# An antibody Fv against rat sulfhydryl oxidase 1

Target, the ERV/ALR domain of rat sulfhydryl oxidase 1: SEPHFRGFPCSLWVLFHFLTVQAHRYSEAHPQEPADGQEVLQAMRSYVQSFFGCRDCANHFEQMAAASMHQVKSPSNAVLWLWTSHNRVNARLSGALSEDPQFPKVQW

Starting Fv: VH: QITLKESGPTLVKPTQTLTLTCTFSGFSIANLKVLPSWIRQPPGKALEWLALIIFDLFTLNNPSLKSRLTVTKDTSKNQVVLTMTNMDPVDTATYYCARGYGNLYFDYWGQGTLVTVSS VL: DIQMTQSPSSLSTSVGDRVTITCRASQGISNNLAWYQQKPGKAPKLLIYEATSLQSGVASRFSGSGSGTDFTFTISSLQPEDVATYFCQQFDSEHTTFGQGTKLEIK

Modelled complex:
Amino acid sequence: SEPHFRGFPCSLWVLFHFLTVQAHRYSEAHPQEPADGQEVLQAMRSYVQSFFGCRDCANHFEQMAAASMHQVKSPSNAVLWLWTSHNRVNARLSGALSEDPQFPKVQW
Amino acid sequence: QITLKESGPTLVKPTQTLTLTCTFSGFSIANLKVLPSWIRQPPGKALEWLALIIFDLFTLNNPSLKSRLTVTKDTSKNQVVLTMTNMDPVDTATYYCARGYGNLYFDYWGQGTLVTVSS
Amino acid sequence: DIQMTQSPSSLSTSVGDRVTITCRASQGISNNLAWYQQKPGKAPKLLIYEATSLQSGVASRFSGSGSGTDFTFTISSLQPEDVATYFCQQFDSEHTTFGQGTKLEIK
């Protein structure tokens, strides 16, 4: 077993989206357990603040979270909030890297 | 050139199920930034959002209609399908498919199809 | 759900005039607002997104302003082809909603 550097941004985003979608599915299967969508988002926010390798991305994510994450009131709202936040992060990186508009990043 | 086109019946009877298909051209709905949505507009009235789908299986329906609506996505055909059960004359409207790209603002719309619900 | 109150419901004015249409949200929605133009028998066309950003290919006479609960759409100099109904749309919750529209006519 050797130390490896891993490109965490894509796989981490996939995990985050998976978690919000699963929390939504759990909520649909358990309608008598009230849920506000905040548990999984707060965990993601704390992780990004502490451990995310791209500090510019982490700061941008924190700015979006500080501005609007408190408004998330349901698991389905959390899915949409994370989806739009991810797209805004990718749009910021695209502008900074002079990305060709005809060949955008396929996976975020 | 990006286009969206609604297809399906233009006349349905009360209690029947409406099935509409949106065919997308000029881009792939497999792109995870693409947000297909359905919106309707009764004659002379405001737009009413019906449903959206992102990823393969996450859908969100208008809560006033949610048990009546099902949205599915077939990326191999580049199509999204709306199913709406138990149609009633108040459901007479022009039905649009639309897309968001990276957000929930709809930058491309289909031409719309008028669906009339009557005996 | 967030209600959008749009005013006026209709407006008749002259070519070259400045046109102002407002939308008010029932609660704060930050800048999560869009404006659409819809001509009779046609689908809506996106003009303004994120309250102030002009969509590509849209004439510069169209603009948007505001944040929070009060938003304004402006046509700086009305042209004959601007006869249409204009709608706002909010997205700050899980369910997007539209204003009831403002029908714009030329005298």

The site was largely helical. Target W83 lay against heavy-chain L35, I54 and F55, with heavy-chain F58 covering the adjoining surface and light-chain E94 reaching target S74, S76 and N77. Numbering is sequential along each chain and follows no antibody scheme.

All structures and binding effects were computed, and none was tested experimentally. Each variant was built from and compared with the incumbent, the best design up to that point.

## CDR-L3 and the heavy-chain loops

The first variant carried light-chain S93D, at a serine with no steady target contact. Predicted binding was enhanced, and this became the incumbent. D93 made no steady contact either, but neighboring E94 gained packing against target S76 and L80, suggesting an indirect effect on the loop.

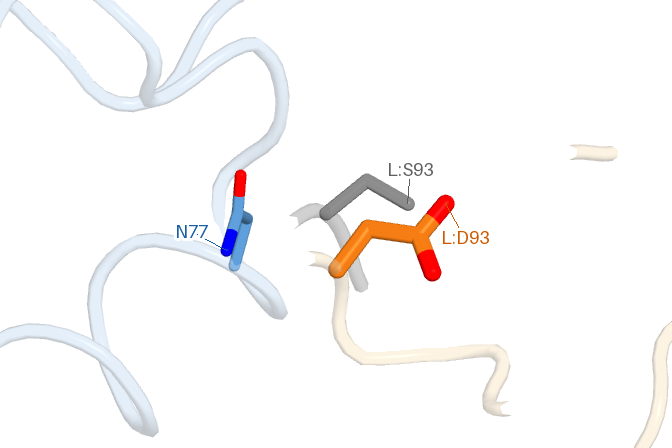
Light-chain S93D near target N77, with the old side chain gray, the new one orange and the target blue. Dashes in these pictures mark polar contacts in a single prediction; a bond that most other predictions lack is treated as absent in the text.

Heavy-chain K33E and D56N were combined with light-chain D92S and E94A. K33 had grazed the target around N87, D92 had grazed target Q71, and D56 had no steady partner. E94 had hydrogen-bonded to target S74, S76 and N77. With these mutations, modeled binding appeared essentially unaffected, and the incumbent stayed. E33 packed against target W108, while A94 bonded to target N77 through its backbone. The E94 carboxylate may have been dispensable, or its loss offset.

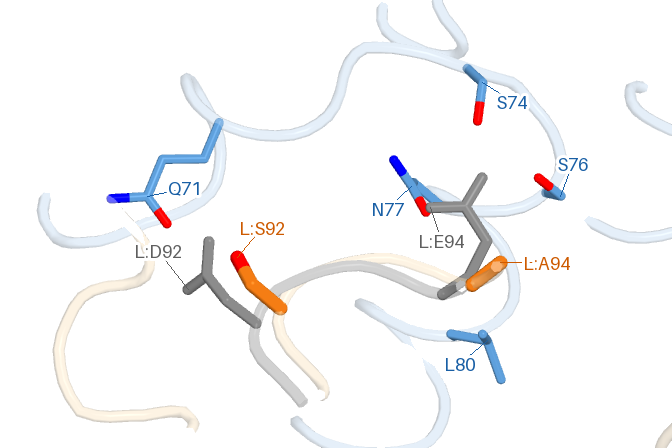
Light-chain E94A and D92S with target Q71, S74, S76, N77 and L80.

The next variant joined heavy-chain F55G and Y101E to light-chain E94S. F55 had rested against target H17, V21, W83 and W108, Y101 had no steady contact, and E94 held the bonds just described. As modeled, the mutations left the Fv binding far less tightly, and they were dropped. S94 still bonded to target S76, but G55 lost the ring's contacts, the pose shifted, and heavy-chain G102 lost its hydrogen bond to target N87. Emptying an aromatic patch was a plausible cause, although Y101E may have contributed.

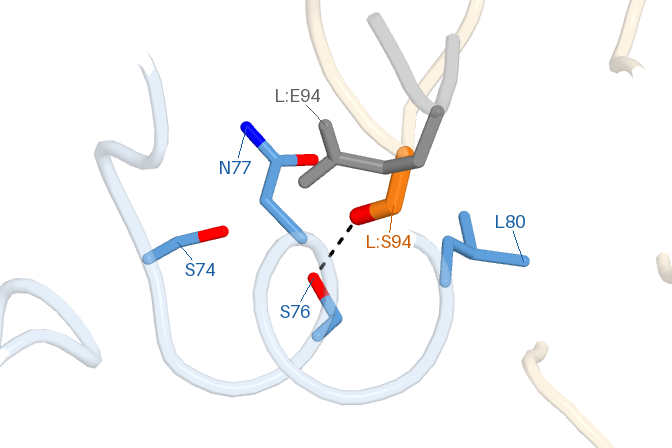
Light-chain E94S with target S74, S76, N77 and L80.

Heavy-chain L35A and N103G were tried with light-chain E94A. L35 had packed against target W83, and N103 had brushed target W83 and T84. One would expect this variant to bind more weakly than the incumbent, though with some doubt, and it was not kept. A35 still met target W83, G103 made only faint contact, and A94 lacked the glutamate's hydrogen bonds. Three truncations together may have loosened the fit.

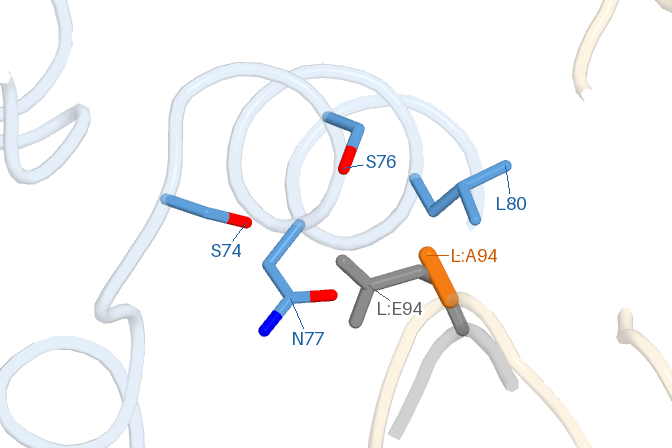
Light-chain E94A beside target S74, S76, N77 and L80.

Light-chain E94A was then combined with heavy-chain L32P and K33E. L32 had contacted target W108 and formed a backbone hydrogen bond to target W83, while K33 made only glancing contacts. The computed binding call was no change, so the incumbent remained. P32 preserved both interactions and E33 lay against target N87, suggesting that the loop could accommodate proline.

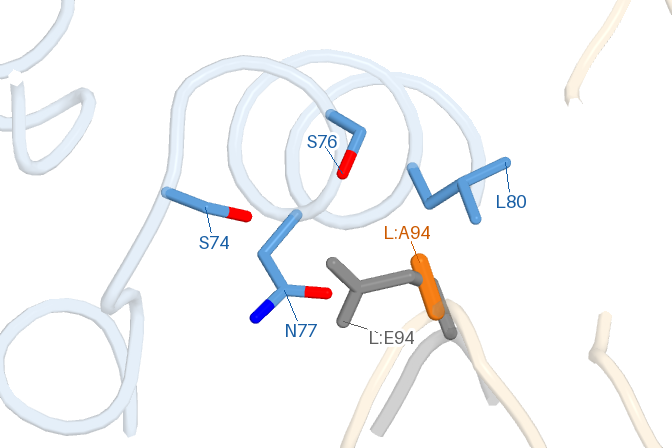
Target S74, S76, N77 and L80 around light-chain E94A.

## The heavy chain around target W83 and N87

Heavy-chain L35A, I54L and G100M were examined together. L35 and I54 had both packed against target W83, whereas G100 had no steady contact. Predicted binding was enhanced, and the variant became the incumbent. A35 and L54 stayed on target W83, M100 brushed it, and heavy-chain L104 gained contact with target L80. Redistributing hydrophobic bulk around the indole may have improved the fit, but no mutation could be credited alone.

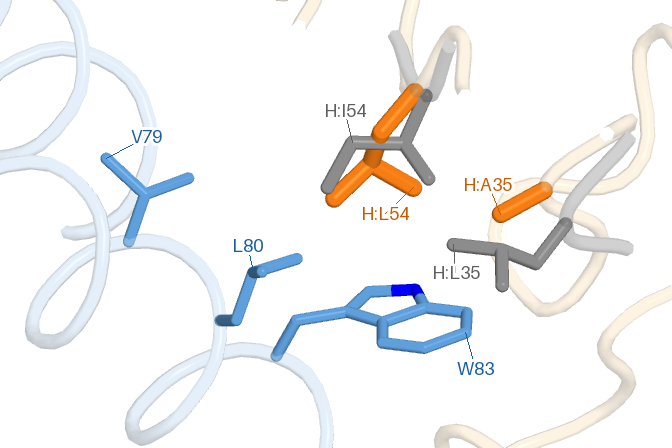
Heavy-chain I54L and L35A with target V79, L80 and W83.

Heavy-chain K33E and N103G came next, with light-chain D92S. K33 had skimmed target W83 and N87, N103 had rested on target T84, and D92 had grazed target Q71. In their presence, modeled binding appeared unaffected, and the mutations were not retained. E33 packed against target N87 and W108, while G103 and S92 made only slight contact. Small gains and losses may have canceled.

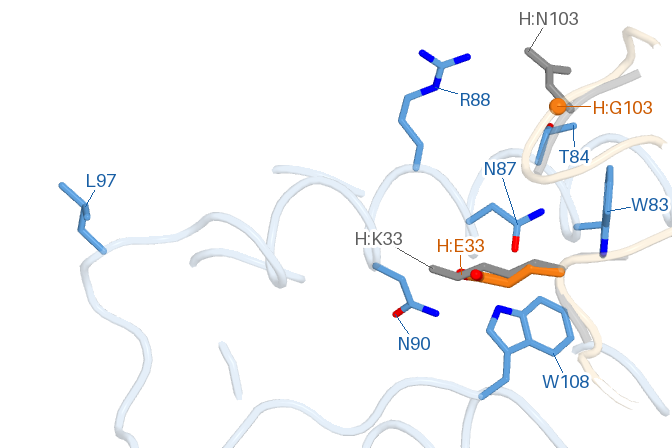
Heavy-chain K33E and N103G with target W83, T84, N87 and W108.

The same two heavy-chain mutations were also combined with heavy-chain L57D, at a leucine that had grazed target R25. By prediction, this left the Fv binding less tightly, and the incumbent stood. E33 hydrogen-bonded to target N90, but D57 formed no salt bridge with the arginine. The pose shifted, and heavy-chain F55 and F58 lost some packing. Since the preceding variant tolerated K33E and N103G, the aspartate was the likeliest cause.

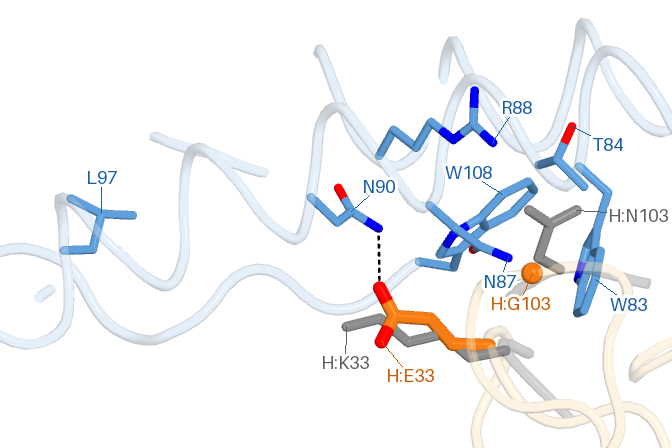
Heavy-chain K33E and N103G near target W83, T84, N87 and N90.

## The edges of the site at target R88 and R25

Light-chain E50W replaced a glutamate that had formed a salt bridge with target R88. One would expect this variant to bind about as tightly as the incumbent, which was retained. W50 lay against target R88 and D100, so the broad ring may have compensated for the lost ion pair.

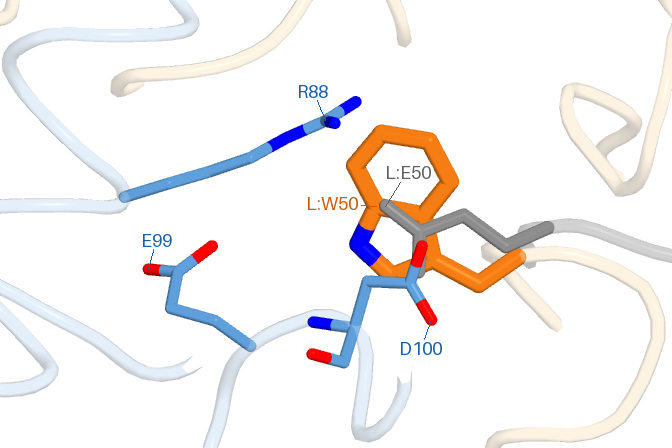
Light-chain E50W with target R88, E99 and D100.

Heavy-chain L57H altered only the leucine that skimmed target R25. The computed binding call was a loss, and the mutation was discarded. H57 touched the arginine just as lightly, while heavy-chain F58 and L104 lost contact with target L80. Local contacts did not explain the result, though leucine may have helped position the loop.

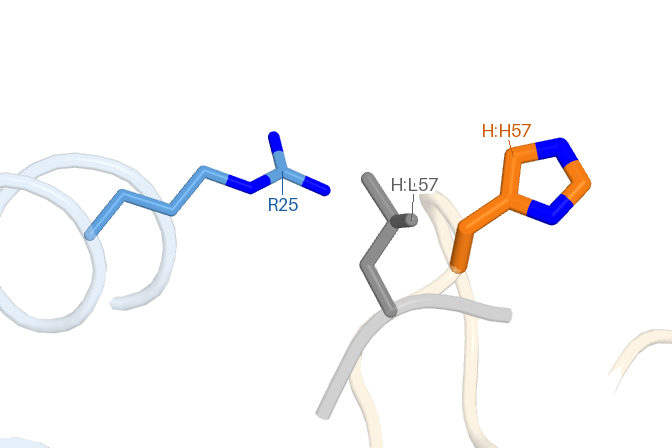
Heavy-chain L57H beside target R25.

## The central helix and its flanks

Heavy-chain A30S, K33G, A35L and Y101E were examined as a set. A30 and Y101 had no steady partners, K33 had brushed target W83 and N87, and A35 had packed against that tryptophan. Predicted binding was greatly diminished, and the incumbent stayed. The G33 backbone bonded to target Q107 and L35 still met target W83, but heavy-chain F55 lost that tryptophan and heavy-chain G102 lost its bond to target N87. Both variants containing Y101E lost this bond, hinting that the tyrosine supported CDR-H3, although it was never changed alone.

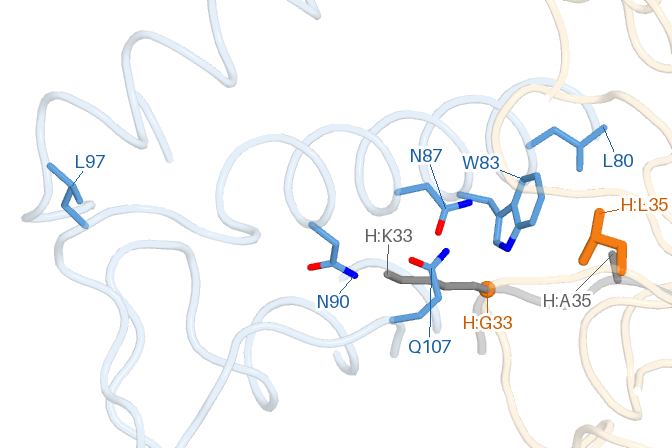
Heavy-chain K33G and A35L with target L80, W83, N87 and Q107.

Heavy-chain F55W enlarged the ring that had contacted target H17, V21 and W83. In its presence, modeled binding appeared diminished, so phenylalanine was kept. W55 retained target H17 but exchanged the other two partners for target V106 and W108. The indole was perhaps too large to sit where the phenyl ring had.

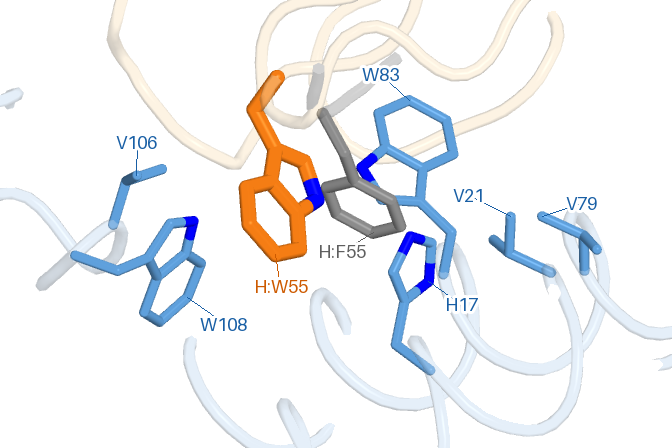
Heavy-chain F55W with target H17, V21, W83, V106 and W108.

Another variant carried heavy-chain L57Q, G102Y and N103M. L57 had grazed target R25, the G102 backbone had bonded to target N87, and N103 had rested on target T84. As modeled, the mutations left the Fv binding about as tightly, and they were not adopted. Q57 still grazed the arginine, Y102 kept the bond and packed against target N87 and S98, and M103 also reached target R88. The added packing may have contributed little or offset a cost of L57Q.

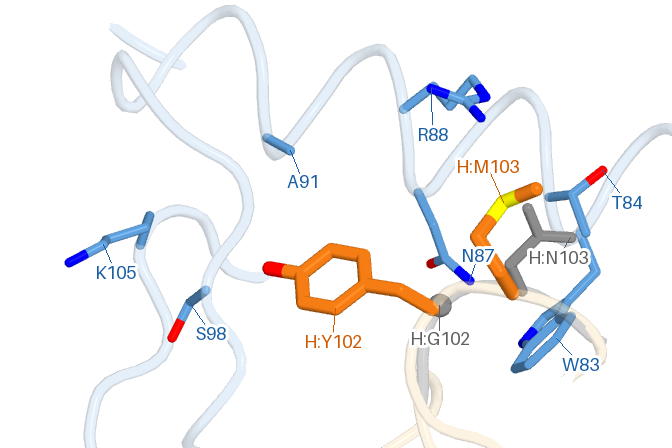
Heavy-chain G102Y and N103M with target T84, N87, R88 and S98.

Heavy-chain L32P and K33E were paired with light-chain D92S. The L32 backbone had bonded to target W83, while K33 and D92 made only the light contacts noted earlier. One would expect binding about as tight as that of the incumbent, which remained in place. P32 and E33 both reached target W108, E33 formed a salt bridge with target K105, and S92 had no steady partner. Ion pairs often barely repay their desolvation cost, which may have applied here.

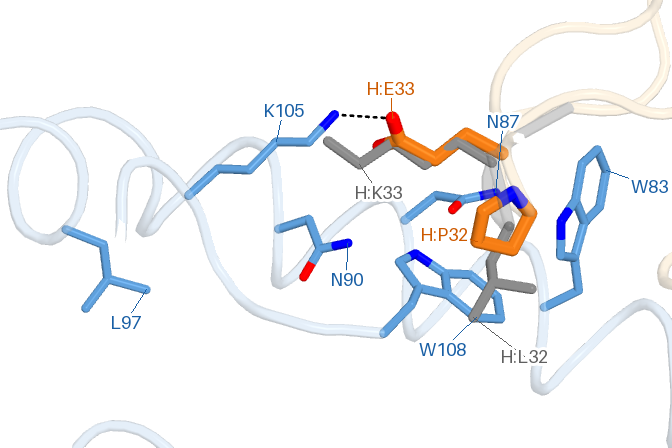
Heavy-chain K33E and L32P with target W83, N87, K105 and W108.

Heavy-chain L32P and K33E were also combined with heavy-chain D56N and light-chain E94A. L32 and K33 sat as before, D56 had no steady contact, and E94 had hydrogen-bonded to target S74 and S76. The computed binding call was a slight gain, making this the incumbent. P32 and E33 met target W108, N56 brushed target H17 and V21, and the A94 backbone bonded to target N77. The pose shifted, bringing heavy-chain L52 and L54 onto target L80 as heavy-chain F58 left it. This repacking may explain the small benefit, which could not be assigned to one mutation.

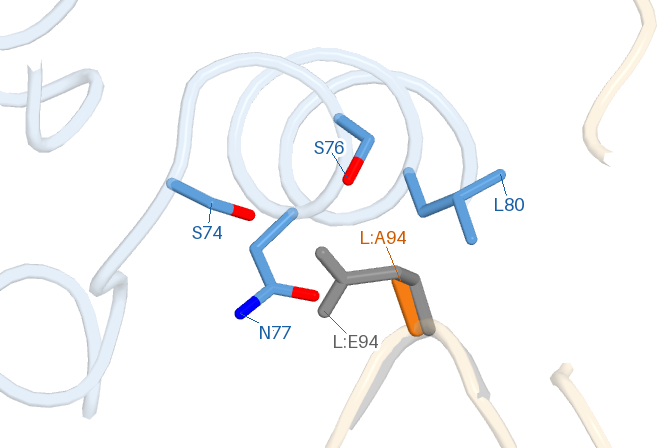
Light-chain E94A shown with target S74, S76, N77 and L80.

## The whole interface

The best design carried heavy-chain L32P, K33E, L35A, I54L, D56N and G100M with light-chain S93D and E94A. It was predicted to bind far better than the starting Fv, and its interface was modeled with confidence.

Final Fv: VH: QITLKESGPTLVKPTQTLTLTCTFSGFSIANPEVAPSWIRQPPGKALEWLALILFNLFTLNNPSLKSRLTVTKDTSKNQVVLTMTNMDPVDTATYYCARMYGNLYFDYWGQGTLVTVSS VL: DIQMTQSPSSLSTSVGDRVTITCRASQGISNNLAWYQQKPGKAPKLLIYEATSLQSGVASRFSGSGSGTDFTFTISSLQPEDVATYFCQQFDDAHTTFGQGTKLEIK

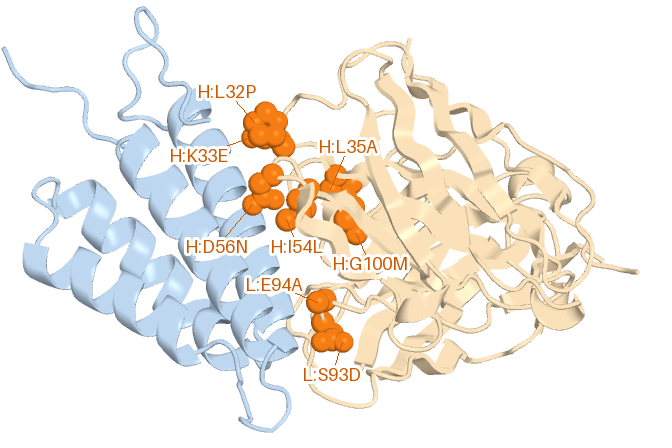
The final complex, with the target pale blue, the Fv pale orange and side chains that differ from the start as orange spheres.

The predictions favored a closely fitted hydrophobic surface over target L80 and W83, supplied by heavy-chain A35, L52, L54 and L104, with M100 nearby. Beside it, heavy-chain F55 met target H17, W83 and W108, and heavy-chain F58 covered target V21, H24 and V79. Backbone hydrogen bonds from heavy-chain positions 32 and 102 to target W83 and N87 tolerated different side chains. Near target N77, aspartate was favored at light-chain position 93, where it formed a hydrogen bond in the final model, and alanine sufficed at position 94.

In the heavy chain, the predictions disfavored tryptophan at position 55 and histidine at position 57, as well as combinations containing F55G, L57D or Y101E. Extra contacts at the rim did not reliably improve predicted binding, so the models favored preserving the fit around target W83 over enlarging the footprint.